# Designing a minibinder against a YopX family protein

How can a small helical protein cover a surface where aromatic and aliphatic side chains lie beside acidic ones? Burying nonpolar groups is generally favorable, while taking water away from an unpaired charge is costly. This site on a YopX family protein from Bacillota presents both kinds of chemistry across its strands and loops.

Target sequence: MNEFRVWDKKENKMYYDGFLIGTSGELYRVVESFENLDNSLDFNIIAVNQENYDVMHCLSGRTDKSCEPVYAKDILRYDTGYEFCIEYGTHDAFCQGDKLWGTNEGFVAALYDPVTGSDYNDIYPLLDIETLAVVVGNIFEGYQVLENPNVYGEGG

Starting binder sequence: SEMLRKTGDLLFYGPPYMAMLGLTAEQIKEYIEYVEENREKFEDFPDIDEVLEEFKEYLEEKEAQ

The predicted pose of the binder on its target:
Amino acid sequence: MNEFRVWDKKENKMYYDGFLIGTSGELYRVVESFENLDNSLDFNIIAVNQENYDVMHCLSGRTDKSCEPVYAKDILRYDTGYEFCIEYGTHDAFCQGDKLWGTNEGFVAALYDPVTGSDYNDIYPLLDIETLAVVVGNIFEGYQVLENPNVYGEGG
Amino acid sequence: SEMLRKTGDLLFYGPPYMAMLGLTAEQIKEYIEYVEENREKFEDFPDIDEVLEEFKEYLEEKEAQ
């Protein structure tokens, strides 16, 4: 169960496990320890400096059309070629309270361009991502590499 | 309830949003049918008849492709 992932800003590496979030939002890292005299494997839980990390929650119960879980800061691509970054924010909605139109706060789709990033003036709901969109990367790692494109071995 | 929110959001943003998402004619038909079968839930949506007609026109364009 991967309820969140963590980007380590110093290592430039994404972690899908090895971290815990405390009840007050504190970030901890799980590390192995071999200080046990009976040679059994132990684990320590260390509070970390949260400024060195970005925590991205999984959107509970949501997937892309490949049935893969989706996370905050993922880049979604539709068959039209349009791309959106999953952000946290507000979008206009049909219904909020007593009004036909209003805003909802939550995960949203910001129109995305790889040069300029998320467009916070072009925010939409995450409509039908389960059938129409595929995760193609995230803002930290860039676009996913599905296979090695170098077939003639240069650079080997 | 989820279908109500999705349909309402789609009606609010309109055909330009549908075009960005690449909805198929079949998907557009499903949304139109939902509104027509659940009209009482949309009676407070501004200009619902005009918006629904806009969706039907977009569907015709998709079916002509």

All structures and binding changes here come from computation, not experiment. The binder has 65 residues, and every target residue discussed has a number above 65.

In the starting model, binder helix 1 lies against target W101, Y124, P125 and L127, with K6 forming a salt bridge to target D128. Helix 2 sets Y17, M20 and L21 against target Y78, Y82, F84, Y124 and L127. Helix 3 and the following loop reach target F94, L100 and W101. Each variant is made from and compared with the parent sequence, meaning the best design so far.

1. What does Y17H+M20E+F42W do? It is predicted to be very harmful, leaving no reliable bound structure. In the parent, Y17 rests on target Y124, P125 and L127, M20 on Y82, F84 and Y124, and F42 on F94. Placing charged glutamate among aromatic rings may be costly, but the three effects cannot be separated.

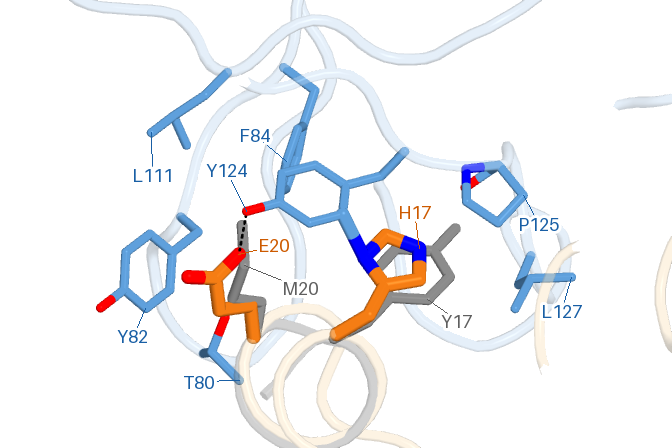
M20E and Y17H near target Y82, F84, Y124 and P125, with old side chains gray, new ones orange and target residues blue. In every panel, a dashed line is a polar contact in that particular model; only those that persist from model to model count as bonds in the text.

2. How does A19D+L21K+F45N fare? Severe harm is predicted, and the binder's placement becomes uncertain. A19 only grazes target T80, whereas L21 lies against Y78 and L127, and F45 against F94. Making two nonpolar contact residues polar is a plausible cause.

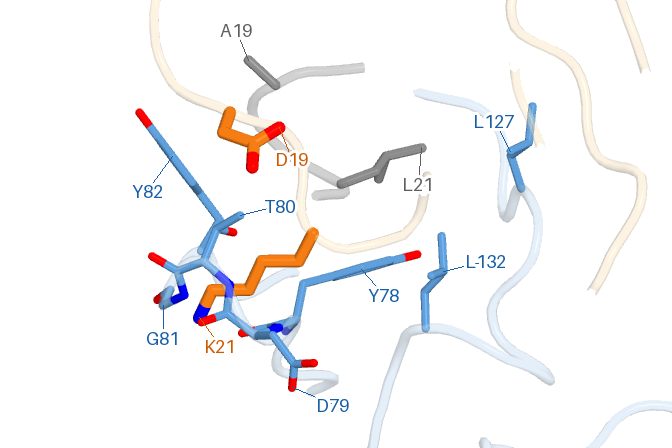
L21K and A19D overlaid on the parent's pose, near target Y78, T80 and L127.

3. What happens with M20S alone? This substitution is predicted to be very harmful, with no dependable pose. M20 hydrogen-bonds to target T80 through its backbone, which serine could also do. The loss therefore probably lies in the side chain, since serine is too small and polar to cover target Y82, F84 and Y124.

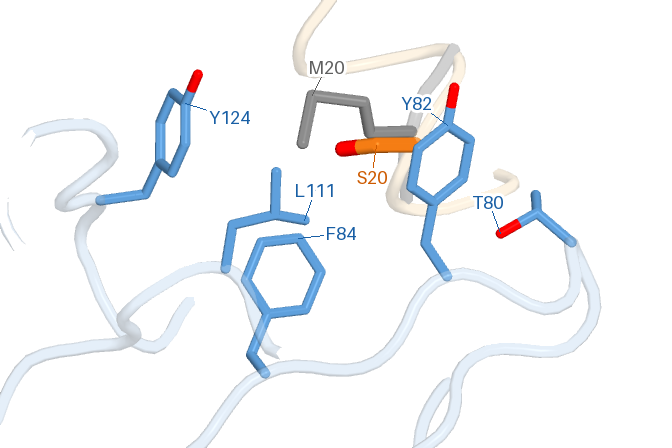
M20S beside target T80, Y82, F84 and Y124.

4. Does D9I change anything? It is predicted to be harmless but brings no gain, so the parent sequence stays. Aspartate touches target P125, and isoleucine keeps that contact while also reaching L127. A nonpolar side chain suits these neighbors, yet the added contact does not translate into a better design.

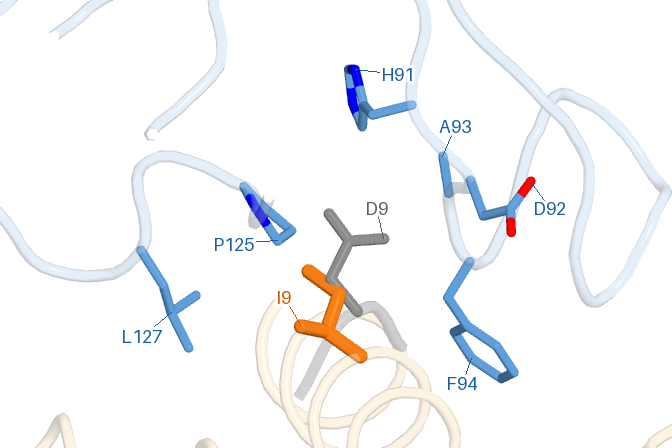
D9I with target F94, P125 and L127.

5. What follows from F12K+M20I+F45V? The combination is predicted to be highly harmful, and no clear binding mode emerges. The parent's F12 lies on target D92 and W101, M20 among the aromatic rings around Y82, and F45 on F94. Removing both phenylalanine rings may uncover too much surface, though no single substitution can be blamed.

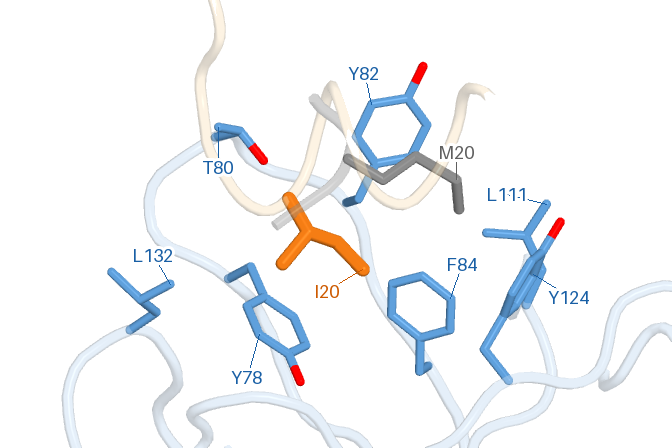
M20I among target Y78, Y82, F84 and Y124.

6. What is the effect of R5Y+F12T+F42K? It is predicted to be strongly harmful, without a trustworthy complex. R5 merely brushes target C95 and N104, while F12 and F42 meet W101 and F94, respectively. Threonine and lysine may be poor replacements for those contacts between rings.

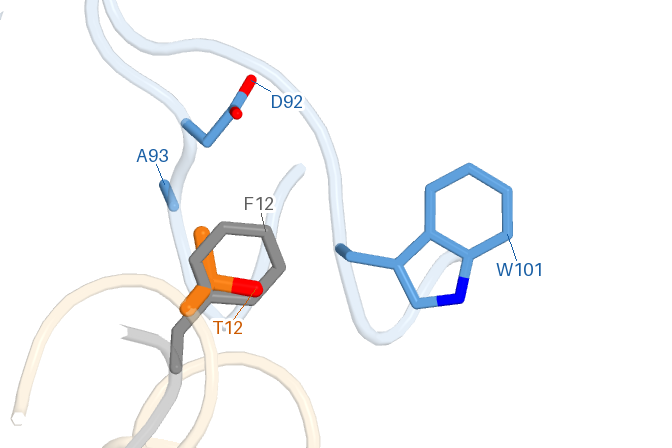
F12T overlaid on the parent's pose, beside target D92, A93 and W101.

7. How does the binder respond to K6A+L21A+L23Q? These substitutions are predicted to be very harmful and leave the pose unresolved. Alanine cannot reproduce the salt bridge from K6 to target D128, and it has less reach than L21 toward Y78 and L127. Either loss could matter, while L23 has little target contact to lose.

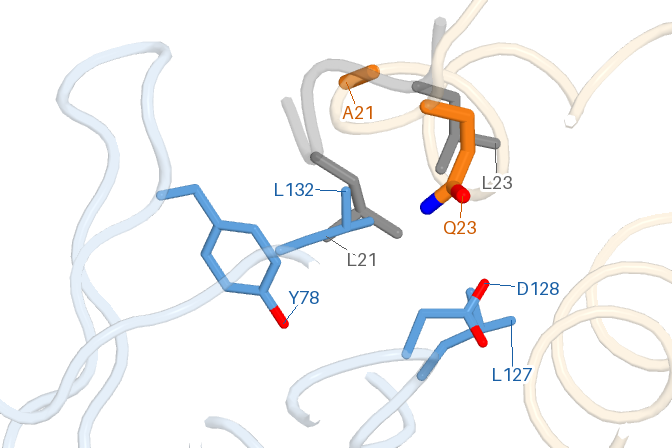
L21A and L23Q placed on the parent's pose, with target Y78, L127, D128 and L132.

8. What comes of G8A? The added methyl group is predicted to be harmless, with essentially no change, and is not kept. Glycine skims target F94, whereas alanine rests on C95. Elsewhere, binder F42 loses its contact with F94, so gain and loss may cancel.

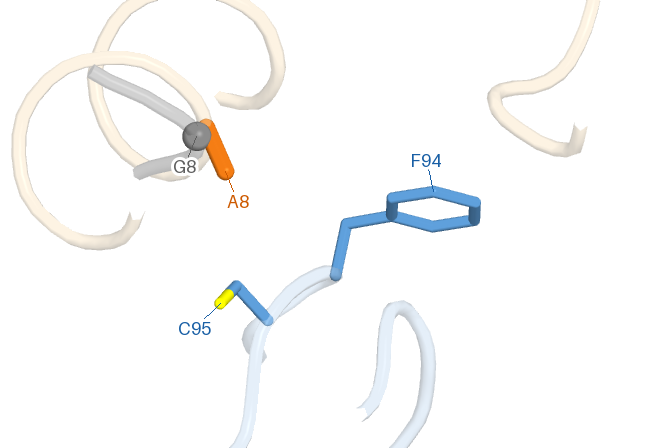
G8A next to target F94 and C95.

9. Where does L10N+K41E+D44L lead? It is predicted to be severely harmful, and the binder cannot be placed reliably. In the parent, L10 contacts target L127, D44 contacts L100, and K41 scarcely reaches F94. Polar asparagine may disrupt the pairing of two leucines, although its effect is not isolated.

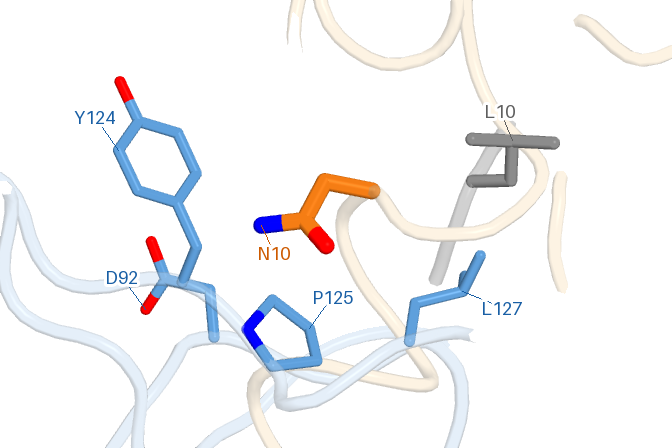
L10N overlaid on the parent's pose, near target Y124, P125 and L127.

10. What about K6N+G22S+D44M? This set is predicted to be very harmful, with no convincing bound arrangement. Asparagine lacks the charge and length that let K6 pair with target D128 and lie along L127. That may contribute, as may the changes to G22, at the edge of target T80, and D44, against L100.

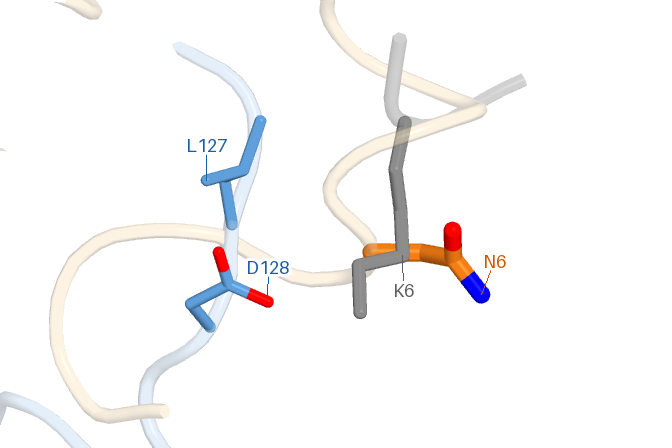
K6N placed on the parent's pose, beside target L127 and D128.

11. What does M20I do by itself? It is predicted to be helpful and enters the parent sequence. Isoleucine retains the contacts with target Y82, F84 and Y124 and the backbone hydrogen bond to T80. The pose shifts, bringing binder L21 against target L132. A branched, less flexible hydrophobic side chain may fit these rings better, which suggests that the harm in variant 5 involves its other substitutions.

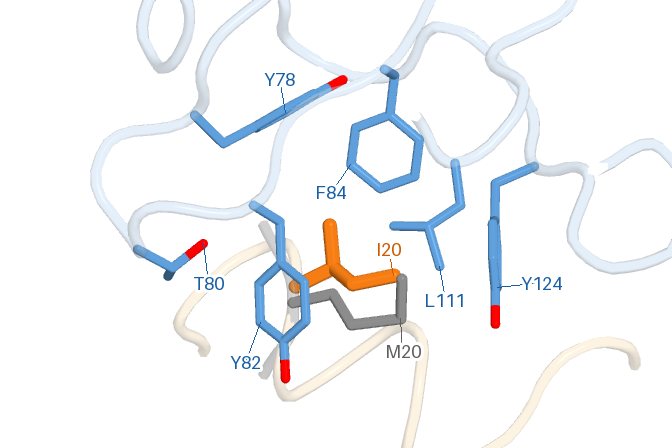
M20I with target T80, Y82, F84 and Y124.

12. How does P15V+P16K+D47E compare? It is predicted to be highly harmful, leaving the binding mode in doubt. P15 and D47 have no consistent target partner, and P16 only brushes target Y124, so the contacts do not explain the result. Replacing a proline might alter the shape at the start of helix 2.

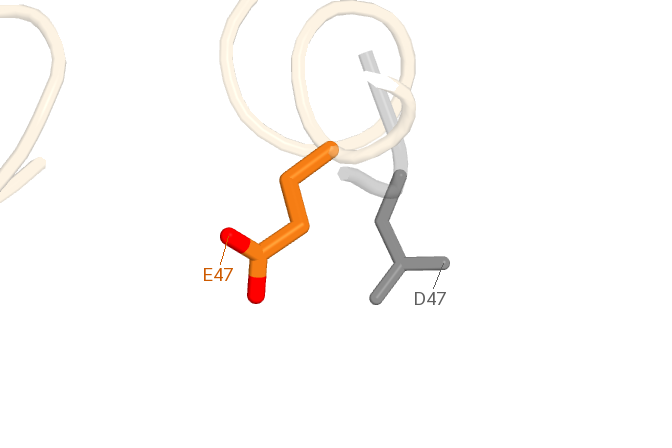
D47E overlaid on the parent's pose, with no target residue near enough to draw.

13. What results from K6R+D9I+A19K? Together they are predicted to be helpful, and all three are carried forward. R6 preserves the salt bridge to target D128 and the contact with L127, while K19 stays marginal to T80 and Y82. I9 adds target F94 and L127 to the old P125 contact. Broader nonpolar coverage may help, but D9I alone is neutral in an earlier parent, so the credit belongs to the set.

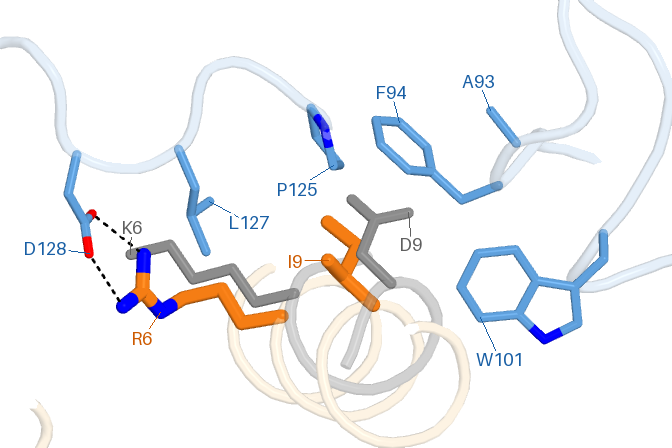
D9I and K6R near target F94, P125, L127 and D128.

14. Does E33D+D44N+E60A make a difference? It is predicted to be harmless, about level with the parent sequence, and is not adopted. Positions 33 and 60 make no lasting target contact before or after. Position 44 trades a glancing approach to target D98 for one to W101, probably too little to matter.

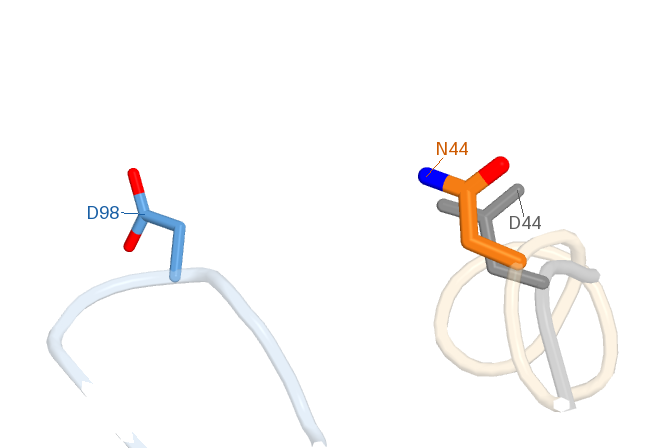
D44N with target D98.

15. How does P16K+D47E+K56R turn out? This variant is predicted to be helpful and becomes the parent sequence. Where proline grazes target Y124, K16 forms a salt bridge with D122. Binder F12 also gains contact with target F94, and I20 with Y78. Neither position 47 nor 56 engages the target steadily, making the new charge pair a plausible but unproven cause. Since P16K+D47E also appears in variant 12, suspicion there falls on P15V, although the parents differ.

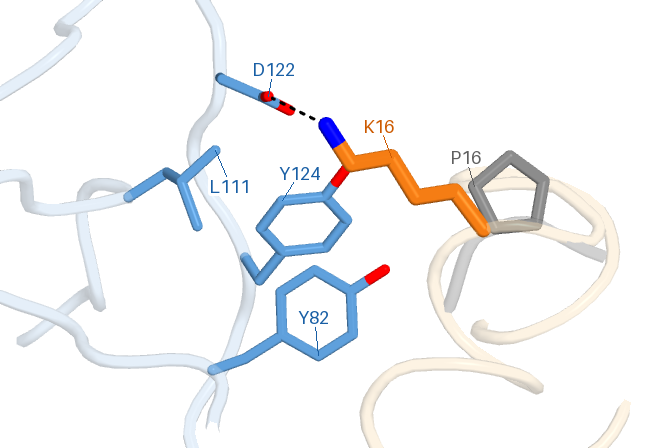
P16K near target Y82, D122 and Y124.

16. What does I9L+K19E+L21Q bring? It is predicted to be very harmful. L9 keeps target F94 but loses L127, and Q21 leaves Y78 and L127 for L132. Binder Y17 also loses its hydrogen bond to the L127 backbone. E19 now lies against target Y82 and hydrogen-bonds to it, but this apparently cannot repay the losses around L127.

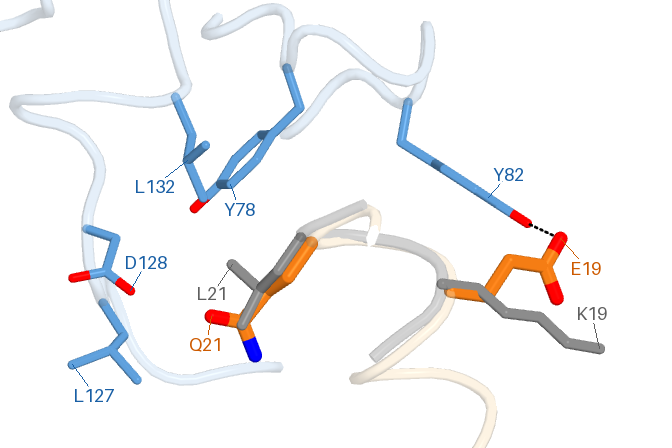
L21Q and K19E with target Y78, Y82, L127 and L132.

17. What happens with R6A+L21K+F42Y? The trio is predicted to be strongly harmful. A6 gives up the salt bridge to target D128, and K21 takes over that pairing while abandoning Y78 and L127. Binder Y17 again loses its bond to the L127 backbone, and position 42 has no steady contact either way. A relocated salt bridge seems a poor exchange for leucine's nonpolar fit.

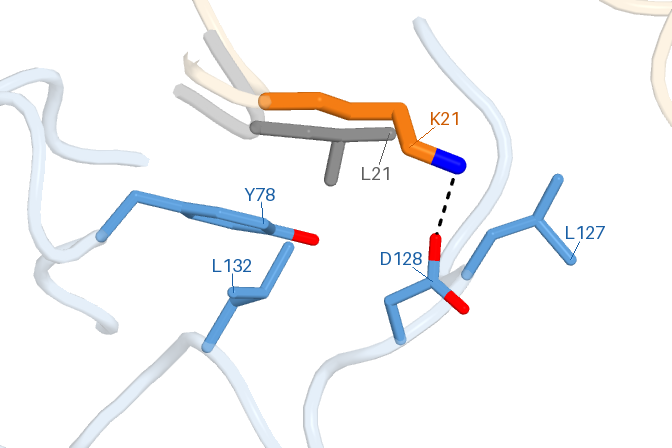
L21K beside target Y78, L127 and D128.

18. How does F12L+K16R+L21G fare? It is predicted to be severely harmful, yielding no reliable pose. Arginine could in principle still pair with target D122. However, leucine lacks the flat ring that F12 presents to A93, F94 and W101, and glycine offers Y78 and L127 no side chain and may loosen helix 2. Those two changes are the likelier causes.

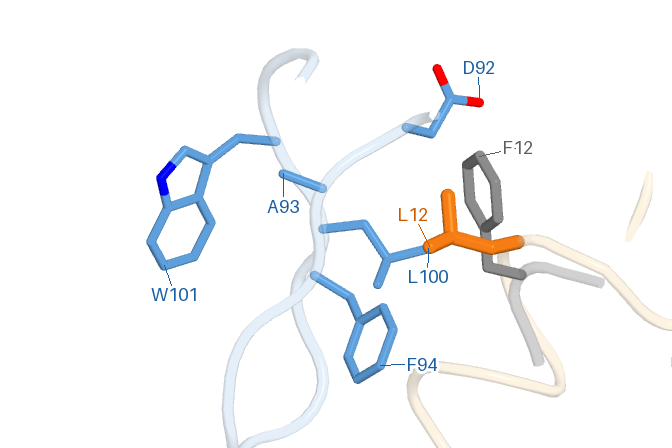
F12L among target A93, F94 and W101.

The best design overall is variant 15, which carries K6R+D9I+P16K+A19K+M20I+D47E+K56R. It is predicted to bind far better than the starting design, and its interface is modelled with confidence.

Final binder sequence: SEMLRRTGILLFYGPKYMKILGLTAEQIKEYIEYVEENREKFEDFPEIDEVLEEFREYLEEKEAQ

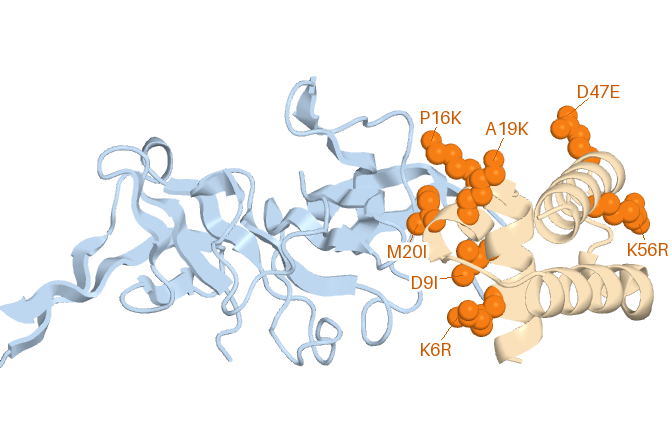
The whole final complex, with the target pale blue, the binder pale orange and side chains that differ from the start as orange spheres.

The predictions favor a hydrophobic center on binder helices 1 and 2. Position 20 needs a substantial nonpolar side chain against target Y78, Y82, F84 and Y124, with isoleucine preferred to methionine and serine strongly disfavored. Leucine at 21 covers target Y78 and L127, and every variant replacing it does much worse, though always alongside other substitutions. The favored design also keeps aromatic F12 against target F94 and W101, nonpolar I9 against F94 and L127, and Y13 and Y17 over Y124 and P125, with Y17 hydrogen-bonding to the target backbone. Binder F45 and P46 extend the coverage to target L100 and W101.

Around this center, the predictions favor long, positive side chains at binder positions 6 and 16, paired with target D128 and D122, and tentatively favor keeping P15. They argue against removing the charge at 6, losing the ring at 12, or putting small or polar residues at 20 and 21, even when the variant gains a new hydrogen bond or salt bridge.